Side-chain edits in an antibody Fv modelled against a DUF2922 domain

The surface covered by the binder, on a DUF2922 domain-containing protein from Bacilli bacterium, comprised one face of a helix, neighbouring strands and short loops. All structures were modelled, and every effect on binding was judged from the computed interface, not measured.

Target: METIKLQLVFETANGGTYSLYVDNPISAIAEAQTEIMDFANAITDNGVITTKNGKLVALKGVNIISRTVTPVEME

Starting Fv: VH: QVQLVESGGGLVKPGGSLRLSCAASGFTFSDSYMSWVRQAPGKGLEWVGRIKDKANSYTTDYAAPVKGRFTFSRDDSKNTLYLQMSSLKTEDTALYYCTTFNIQVDSDGGEYAYWGQGTLVTVSS VL: DIQMTQSPSSLSASVGDRVTITCRASQSISFFLNWYQQKPGKAPKFLIYAASNLGGGVPSRFRGSGSGTDFTLTISSLQPEDFATYYCQQFFKAPWTFGQGTKVEIK

Predicted starting complex, target first:
Amino acid sequence: METIKLQLVFETANGGTYSLYVDNPISAIAEAQTEIMDFANAITDNGVITTKNGKLVALKGVNIISRTVTPVEME
Amino acid sequence: QVQLVESGGGLVKPGGSLRLSCAASGFTFSDSYMSWVRQAPGKGLEWVGRIKDKANSYTTDYAAPVKGRFTFSRDDSKNTLYLQMSSLKTEDTALYYCTTFNIQVDSDGGEYAYWGQGTLVTVSS
Amino acid sequence: DIQMTQSPSSLSASVGDRVTITCRASQSISFFLNWYQQKPGKAPKFLIYAASNLGGGVPSRFRGSGSGTDFTLTISSLQPEDFATYYCQQFFKAPWTFGQGTKVEIK
């Protein structure tokens, strides 16, 4: 079974990073640079998140994280 | 420990004025956008408005029912948010919450939005 | 203004039940949706931000999902402390509007 997350890595004002995750992203948002940037800018513009290292100031990176669980058959 | 404590609520006649205060502690108030949210007795939550931080020139946005009658301000040196209400109407009767609305990442790595316990405003003749 | 409509307005459930609450936006709000829990006489408690991210200290039995206009809050196994009113709230465009609430009551 595979799960997919979009990870948005933000720079914080005082030199750290913060990661925001979007579960089961629709493939258009995961592949569309403009839509991802619009989402990231709205996060910073709306002041949604403040960390100990300050506010989110810019999108630093975007990753697709996939996780697969393969059960081992046990008798 | 984060605390938001509202005060200044009370009984007032229609057309009257009232000033609410919200004292904040336990987080960096000056970096936070602040909001007022109200809840009429037995009703749901209604966003009243938001004031941004100094970096965004303390810009305000208000919900339509209160625009022109309510004014937000803040004093970052006192960690205090203010709500000046005027031309009060009976439909303004509600419990008024002060809230960060935005998410604060605490020392435990958890994400929290902080709310006060509210101050009651009753507008009645 | 963006209208947020929750369904159902109330429900009755037993401890251990799986509970699903839906929230519909009048226009696309992408993932810009929060969920709150409120018990009588208490301030709202933050549960979920950006559709699916659990707030600090929120039990893993809570799950948020959806995007665009249709969102769900699921409680996988209802506990006694989960009987409350739940609100969705959009933060896509001011004014930040709330759903009307869903009251979850003990059966």

Numbering runs sequentially along each chain. Binder residues are labelled heavy-chain or light-chain, and all others belong to the target. Each mutant was built from and compared with the reference, the best design up to that point.

1. The first mutant had valine in place of light-chain Phe31, which lay in CDR-L1 against Val22, Ile29 and Phe39. With this edit, the model predicted looser binding. No reliable pose emerged, perhaps because valine was too short to span that hydrophobic patch.

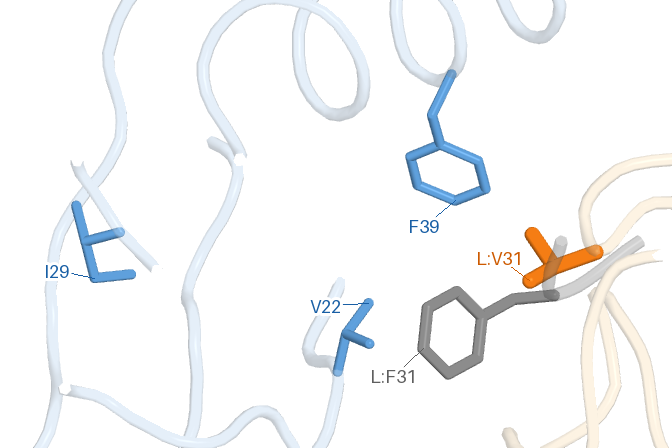
Valine in place of light-chain Phe31 near Val22, Ile29 and Phe39, with the old side chain gray, the new one orange and target residues blue. Here and below, any dashes link polar atoms that lie close in one sampled model; some don't hold up in repeat predictions, and the text doesn't count them.

2. Arginine was put in place of heavy-chain Ser107, a CDR-H3 residue that grazed Lys52. Against the reference, predicted binding was judged about equivalent. The arginine found no lasting partner, suggesting a peripheral position, and was not retained.

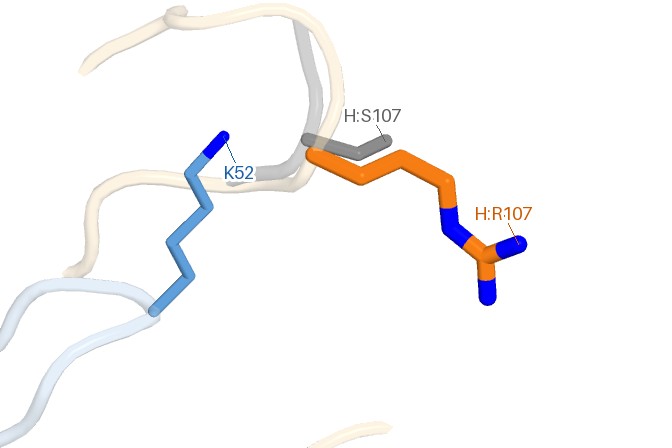
Arginine in place of heavy-chain Ser107, near Lys52.

3. This mutant combined threonine in place of heavy-chain Val105 with leucine in place of both heavy-chain Ser107 and light-chain Phe31. The valine had touched Tyr18 and Thr51 and paired its backbone with Thr50, while the other two sat as described above. Through these edits, predicted affinity fell. The complex could not be placed with confidence; a more polar contact with Tyr18 or the missing aromatic ring may have contributed.

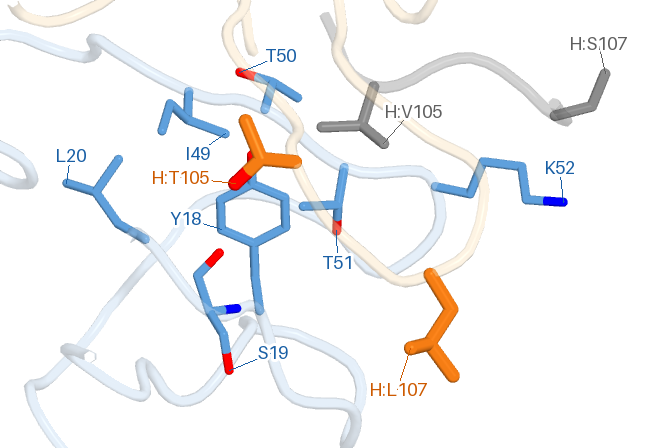
Threonine in place of heavy-chain Val105 and leucine in place of heavy-chain Ser107, overlaid on the earlier pose near Tyr18, Thr50, Thr51 and Lys52.

4. Heavy-chain Asn102, in CDR-H3, rested on Val48 and hydrogen-bonded to Thr50. Carrying serine in its place, the binder formed a modelled interaction that roughly matched that of the reference. Serine kept only the Val48 contact, so the hydrogen bond appeared dispensable. The reference stood.

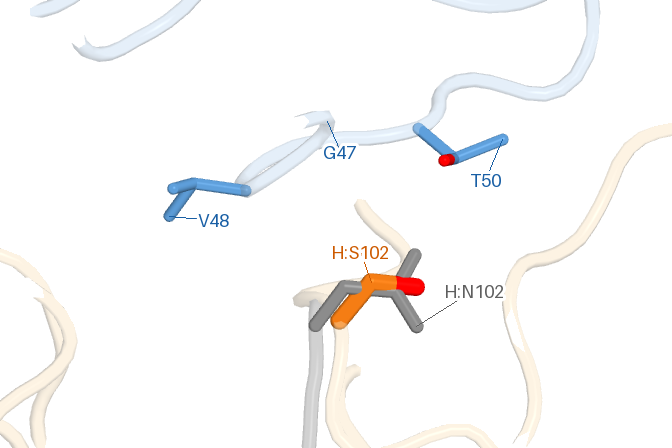
Serine in place of heavy-chain Asn102, near Gly47, Val48 and Thr50.

5. Heavy-chain Asp31, in CDR-H1, made a backbone hydrogen bond to Lys55. With isoleucine in its place, predicted recognition of the target improved. The bond survived, and the new side chain leaned on Thr50, whose methyl group plausibly suited a nonpolar neighbour. This mutant became the reference.

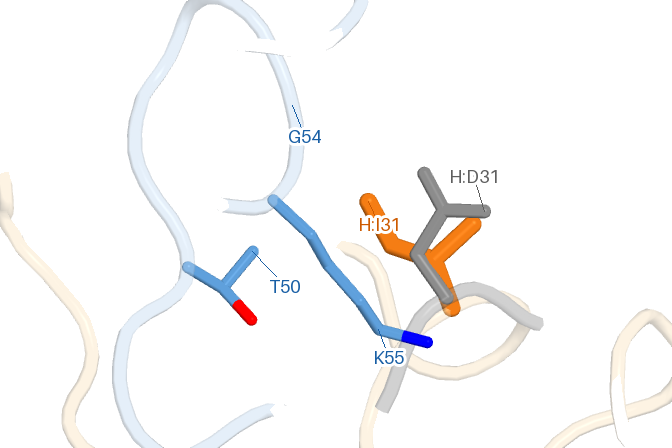
Isoleucine in place of heavy-chain Asp31, near Thr50, Gly54 and Lys55.

6. The next mutant had aspartate in place of heavy-chain Asn56, asparagine in place of light-chain Ser30 and histidine in place of light-chain Phe31. The first had brushed Lys55, the second had brushed Glu35 and Phe39, and the third lay against Val22 and Phe39. With these edits, the model predicted tighter binding. The aspartate made no stable contact, and the light-chain contacts persisted, histidine perhaps serving as another flat ring. Heavy-chain Asn102 shifted its hydrogen bond from Thr50 to the Asn46 backbone, and heavy-chain Glu111 settled against Tyr18. No single edit could be credited, and all three were carried forward.

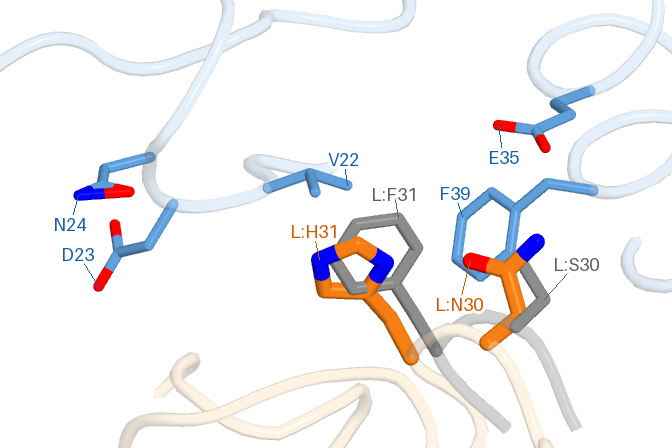
Histidine in place of light-chain Phe31 and asparagine in place of light-chain Ser30, near Val22, Asp23, Glu35 and Phe39.

7. Tryptophan was put in place of heavy-chain Ile103, which touched Ile49 and formed backbone hydrogen bonds with Val48 and Thr50. Predicted binding was judged worse than that of the reference. Tryptophan kept these contacts and also pressed on Val48, and heavy-chain Asp56 gained a salt bridge to Lys55. However, hydrogen bonds to Tyr18, Asn46 and Lys55 disappeared elsewhere, suggesting that the bulky ring displaced its surroundings.

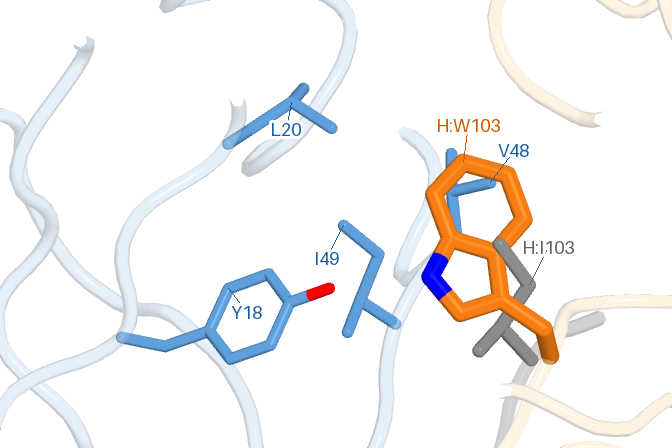
Tryptophan in place of heavy-chain Ile103, near Tyr18, Leu20, Val48 and Ile49.

8. Threonine was put in place of heavy-chain Arg50, which skimmed Asn46 from CDR-H2, and leucine in place of heavy-chain Ile103, beside Ile49. Through these edits, predicted affinity fell. Threonine had no consistent contact, whereas leucine reproduced those of isoleucine. At Lys55, the heavy-chain Asp56 salt bridge again replaced the heavy-chain Ile31 hydrogen bond. The contacts did not reveal which edit was responsible.

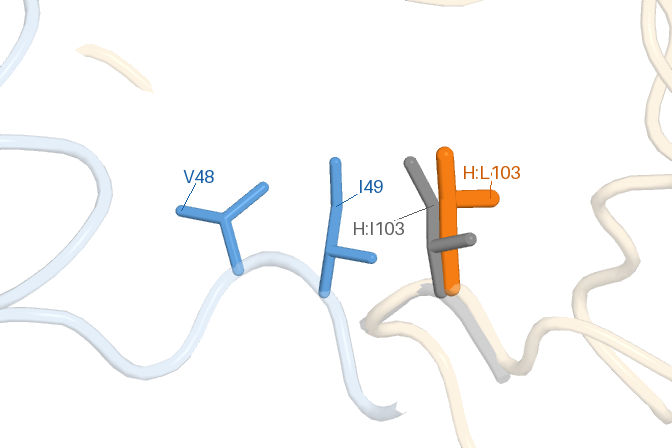
Leucine in place of heavy-chain Ile103, near Val48 and Ile49.

9. Heavy-chain Asn102 now bonded to the Asn46 and Gly47 backbones and touched Val48, while light-chain Ser52, in CDR-L2, met Asp23. Carrying proline in place of the asparagine and leucine in place of the serine, the binder formed a modelled interaction far weaker than that of the reference. No dependable pose was found. Proline may have distorted the adjacent backbone pairing, or leucine may have suited the charged Asp23 poorly.

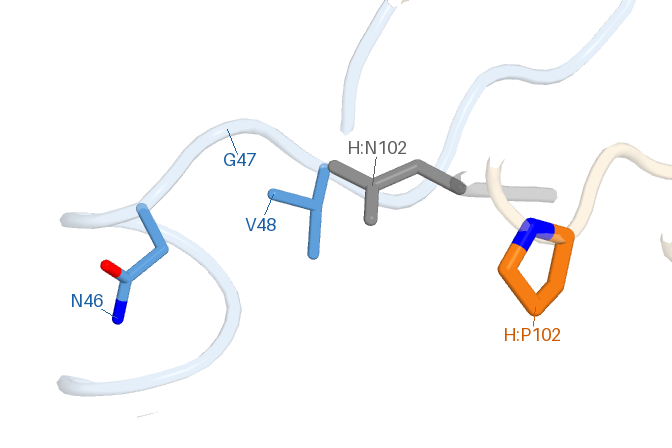
Proline in place of heavy-chain Asn102, near Asn46, Gly47 and Val48.

10. Glycine was put in place of the same heavy-chain Asn102, and alanine in place of light-chain Phe32, which covered Phe39, Ala42 and Ile43 on the helix. In this mutant, predicted recognition was greatly improved. Glycine only grazed Val48, alanine kept only Phe39, and heavy-chain Glu111 no longer rested on Tyr18. However, heavy-chain Arg50 bonded to the Asn46 backbone, heavy-chain Phe101 reached Val48, and heavy-chain Gln104 reached Thr50. Removing bulk may have let the loops seat more closely, although the edits were not tested separately. This mutant became the reference.

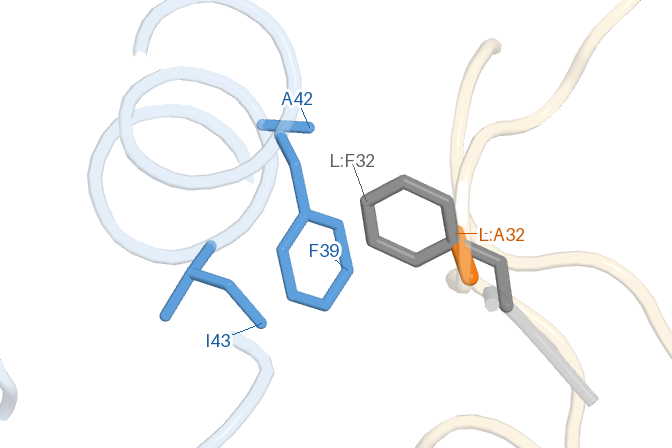
Alanine in place of light-chain Phe32, near Phe39, Ala42 and Ile43.

11. This mutant had phenylalanine in place of heavy-chain Tyr33, aspartate in place of heavy-chain Gln104 and threonine in place of light-chain His31. The tyrosine had touched Gly47 and Lys55, the glutamine Thr50, and the histidine Val22 and Phe39, with a hydrogen bond to the Asp23 backbone. With these edits, the model predicted much looser binding. Phenylalanine exchanged Lys55 for Asn46, aspartate scarcely reached Thr50, and threonine retained only Phe39. Despite some new contacts elsewhere, hydrogen bonds to Asn46 and Lys55 were lost. The cost may have been spread over all three sites.

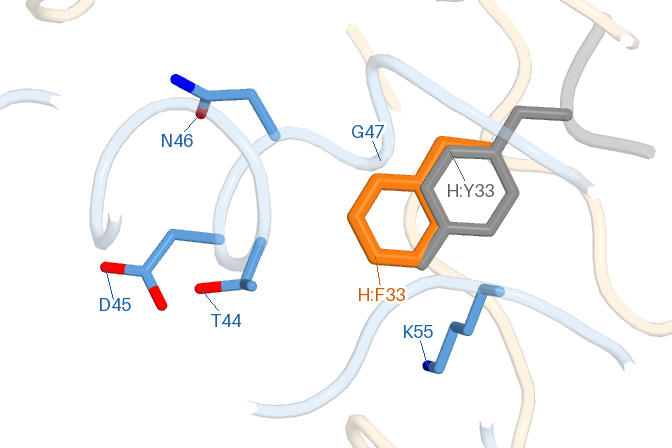
Phenylalanine in place of heavy-chain Tyr33, near Asp45, Asn46, Gly47 and Lys55.

12. Tyrosine was put in place of light-chain Trp96, which lay against Asn46 in CDR-L3. Predicted binding was judged worse than that of the reference. Tyrosine kept the contact and added a hydrogen bond to Asn46, but heavy-chain Arg50 lost its bond to that residue's backbone. The exchange was apparently unfavourable.

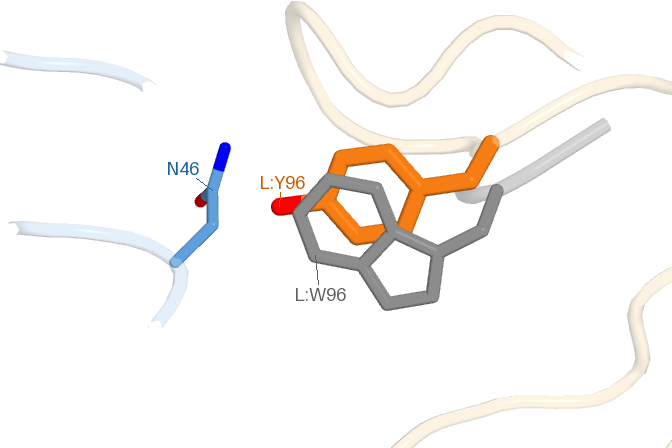
Tyrosine in place of light-chain Trp96, near Asn46.

13. Light-chain Phe92, in CDR-L3, touched Asp38 and Ala42 and made a backbone hydrogen bond to Asn46. With asparagine in its place, predicted affinity held about steady. Only the hydrogen bond remained, implying that the ring contributed little. The edit was not kept.

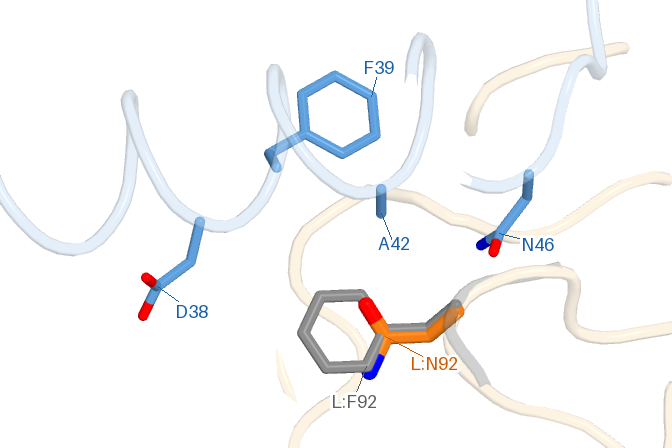
Asparagine in place of light-chain Phe92, near Asp38, Ala42 and Asn46.

14. Heavy-chain Ile103 still lay against Ile49 and paired with Val48 and Thr50. Carrying glycine in its place, the binder formed a modelled interaction weaker than that of the reference. The pairing persisted, but the Ile49 contact vanished, as did those of heavy-chain Ile31 with Lys55, heavy-chain Arg50 with Asn46 and heavy-chain Gln104 with Thr50. New contacts with Asp45, Asn46 and Lys55 did not compensate. The isoleucine probably helped hold the loop in position.

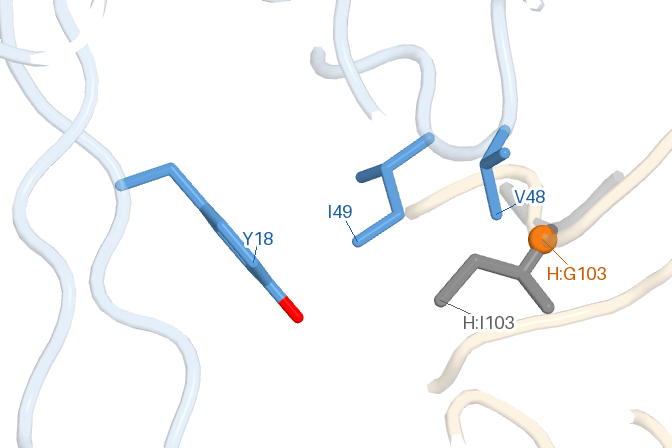
Glycine in place of heavy-chain Ile103, near Tyr18, Val48 and Ile49.

15. Aspartate was put in place of heavy-chain Ile31 and leucine in place of heavy-chain Gln104, both of which touched Thr50. Phenylalanine was also put in place of light-chain His31, which met Val22, Asp23 and Phe39. Predicted recognition was about equal to that of the reference. Aspartate kept only the backbone bond to Lys55, leucine covered Thr50, and phenylalanine kept Val22 and Phe39 without bonding to Asp23. The effects may have been small or offsetting, and the reference stood.

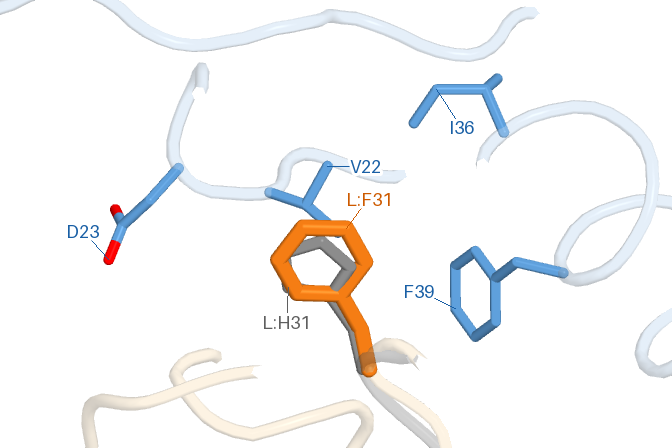
Phenylalanine in place of light-chain His31, near Val22, Asp23, Ile36 and Phe39.

The best design was mutant 10, predicted to bind far better than the starting Fv, with a confidently modelled interface. Its accumulated edits were heavy-chain Ile31, Asp56 and Gly102, and light-chain Asn30, His31 and Ala32.

Final Fv: VH: QVQLVESGGGLVKPGGSLRLSCAASGFTFSISYMSWVRQAPGKGLEWVGRIKDKADSYTTDYAAPVKGRFTFSRDDSKNTLYLQMSSLKTEDTALYYCTTFGIQVDSDGGEYAYWGQGTLVTVSS VL: DIQMTQSPSSLSASVGDRVTITCRASQSINHALNWYQQKPGKAPKFLIYAASNLGGGVPSRFRGSGSGTDFTLTISSLQPEDFATYYCQQFFKAPWTFGQGTKVEIK

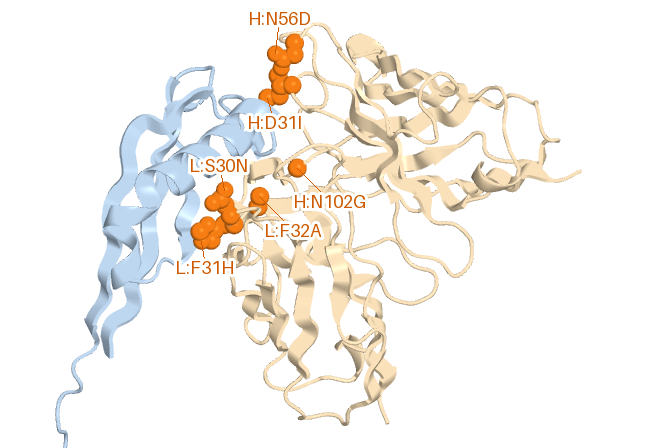
The final complex, with the target pale blue, the binder pale orange and side chains differing from the start as orange spheres.

Overall, the predictions favoured a CDR-H3 whose backbone paired with Val48 and Thr50, with heavy-chain Ile103 against Ile49 and heavy-chain Val105 against Tyr18 and Thr51. They favoured a flat ring, histidine or phenylalanine, at light-chain 31 over Val22 and Phe39, and small residues at heavy-chain 102 and light-chain 32, taken as a pair. Thr50 accepted nonpolar cover, as from heavy-chain Ile31. Asn46 was best met by heavy-chain Arg50 and light-chain Trp96, while heavy-chain Asp53 held Lys55 and light-chain Tyr49 engaged Tyr18 and Leu20. Heavy-chain 107 and light-chain 92 tolerated change. The predictions argued against much larger or smaller residues at heavy-chain 103, non-aromatic residues at light-chain 31 and, less certainly, proline at heavy-chain 102.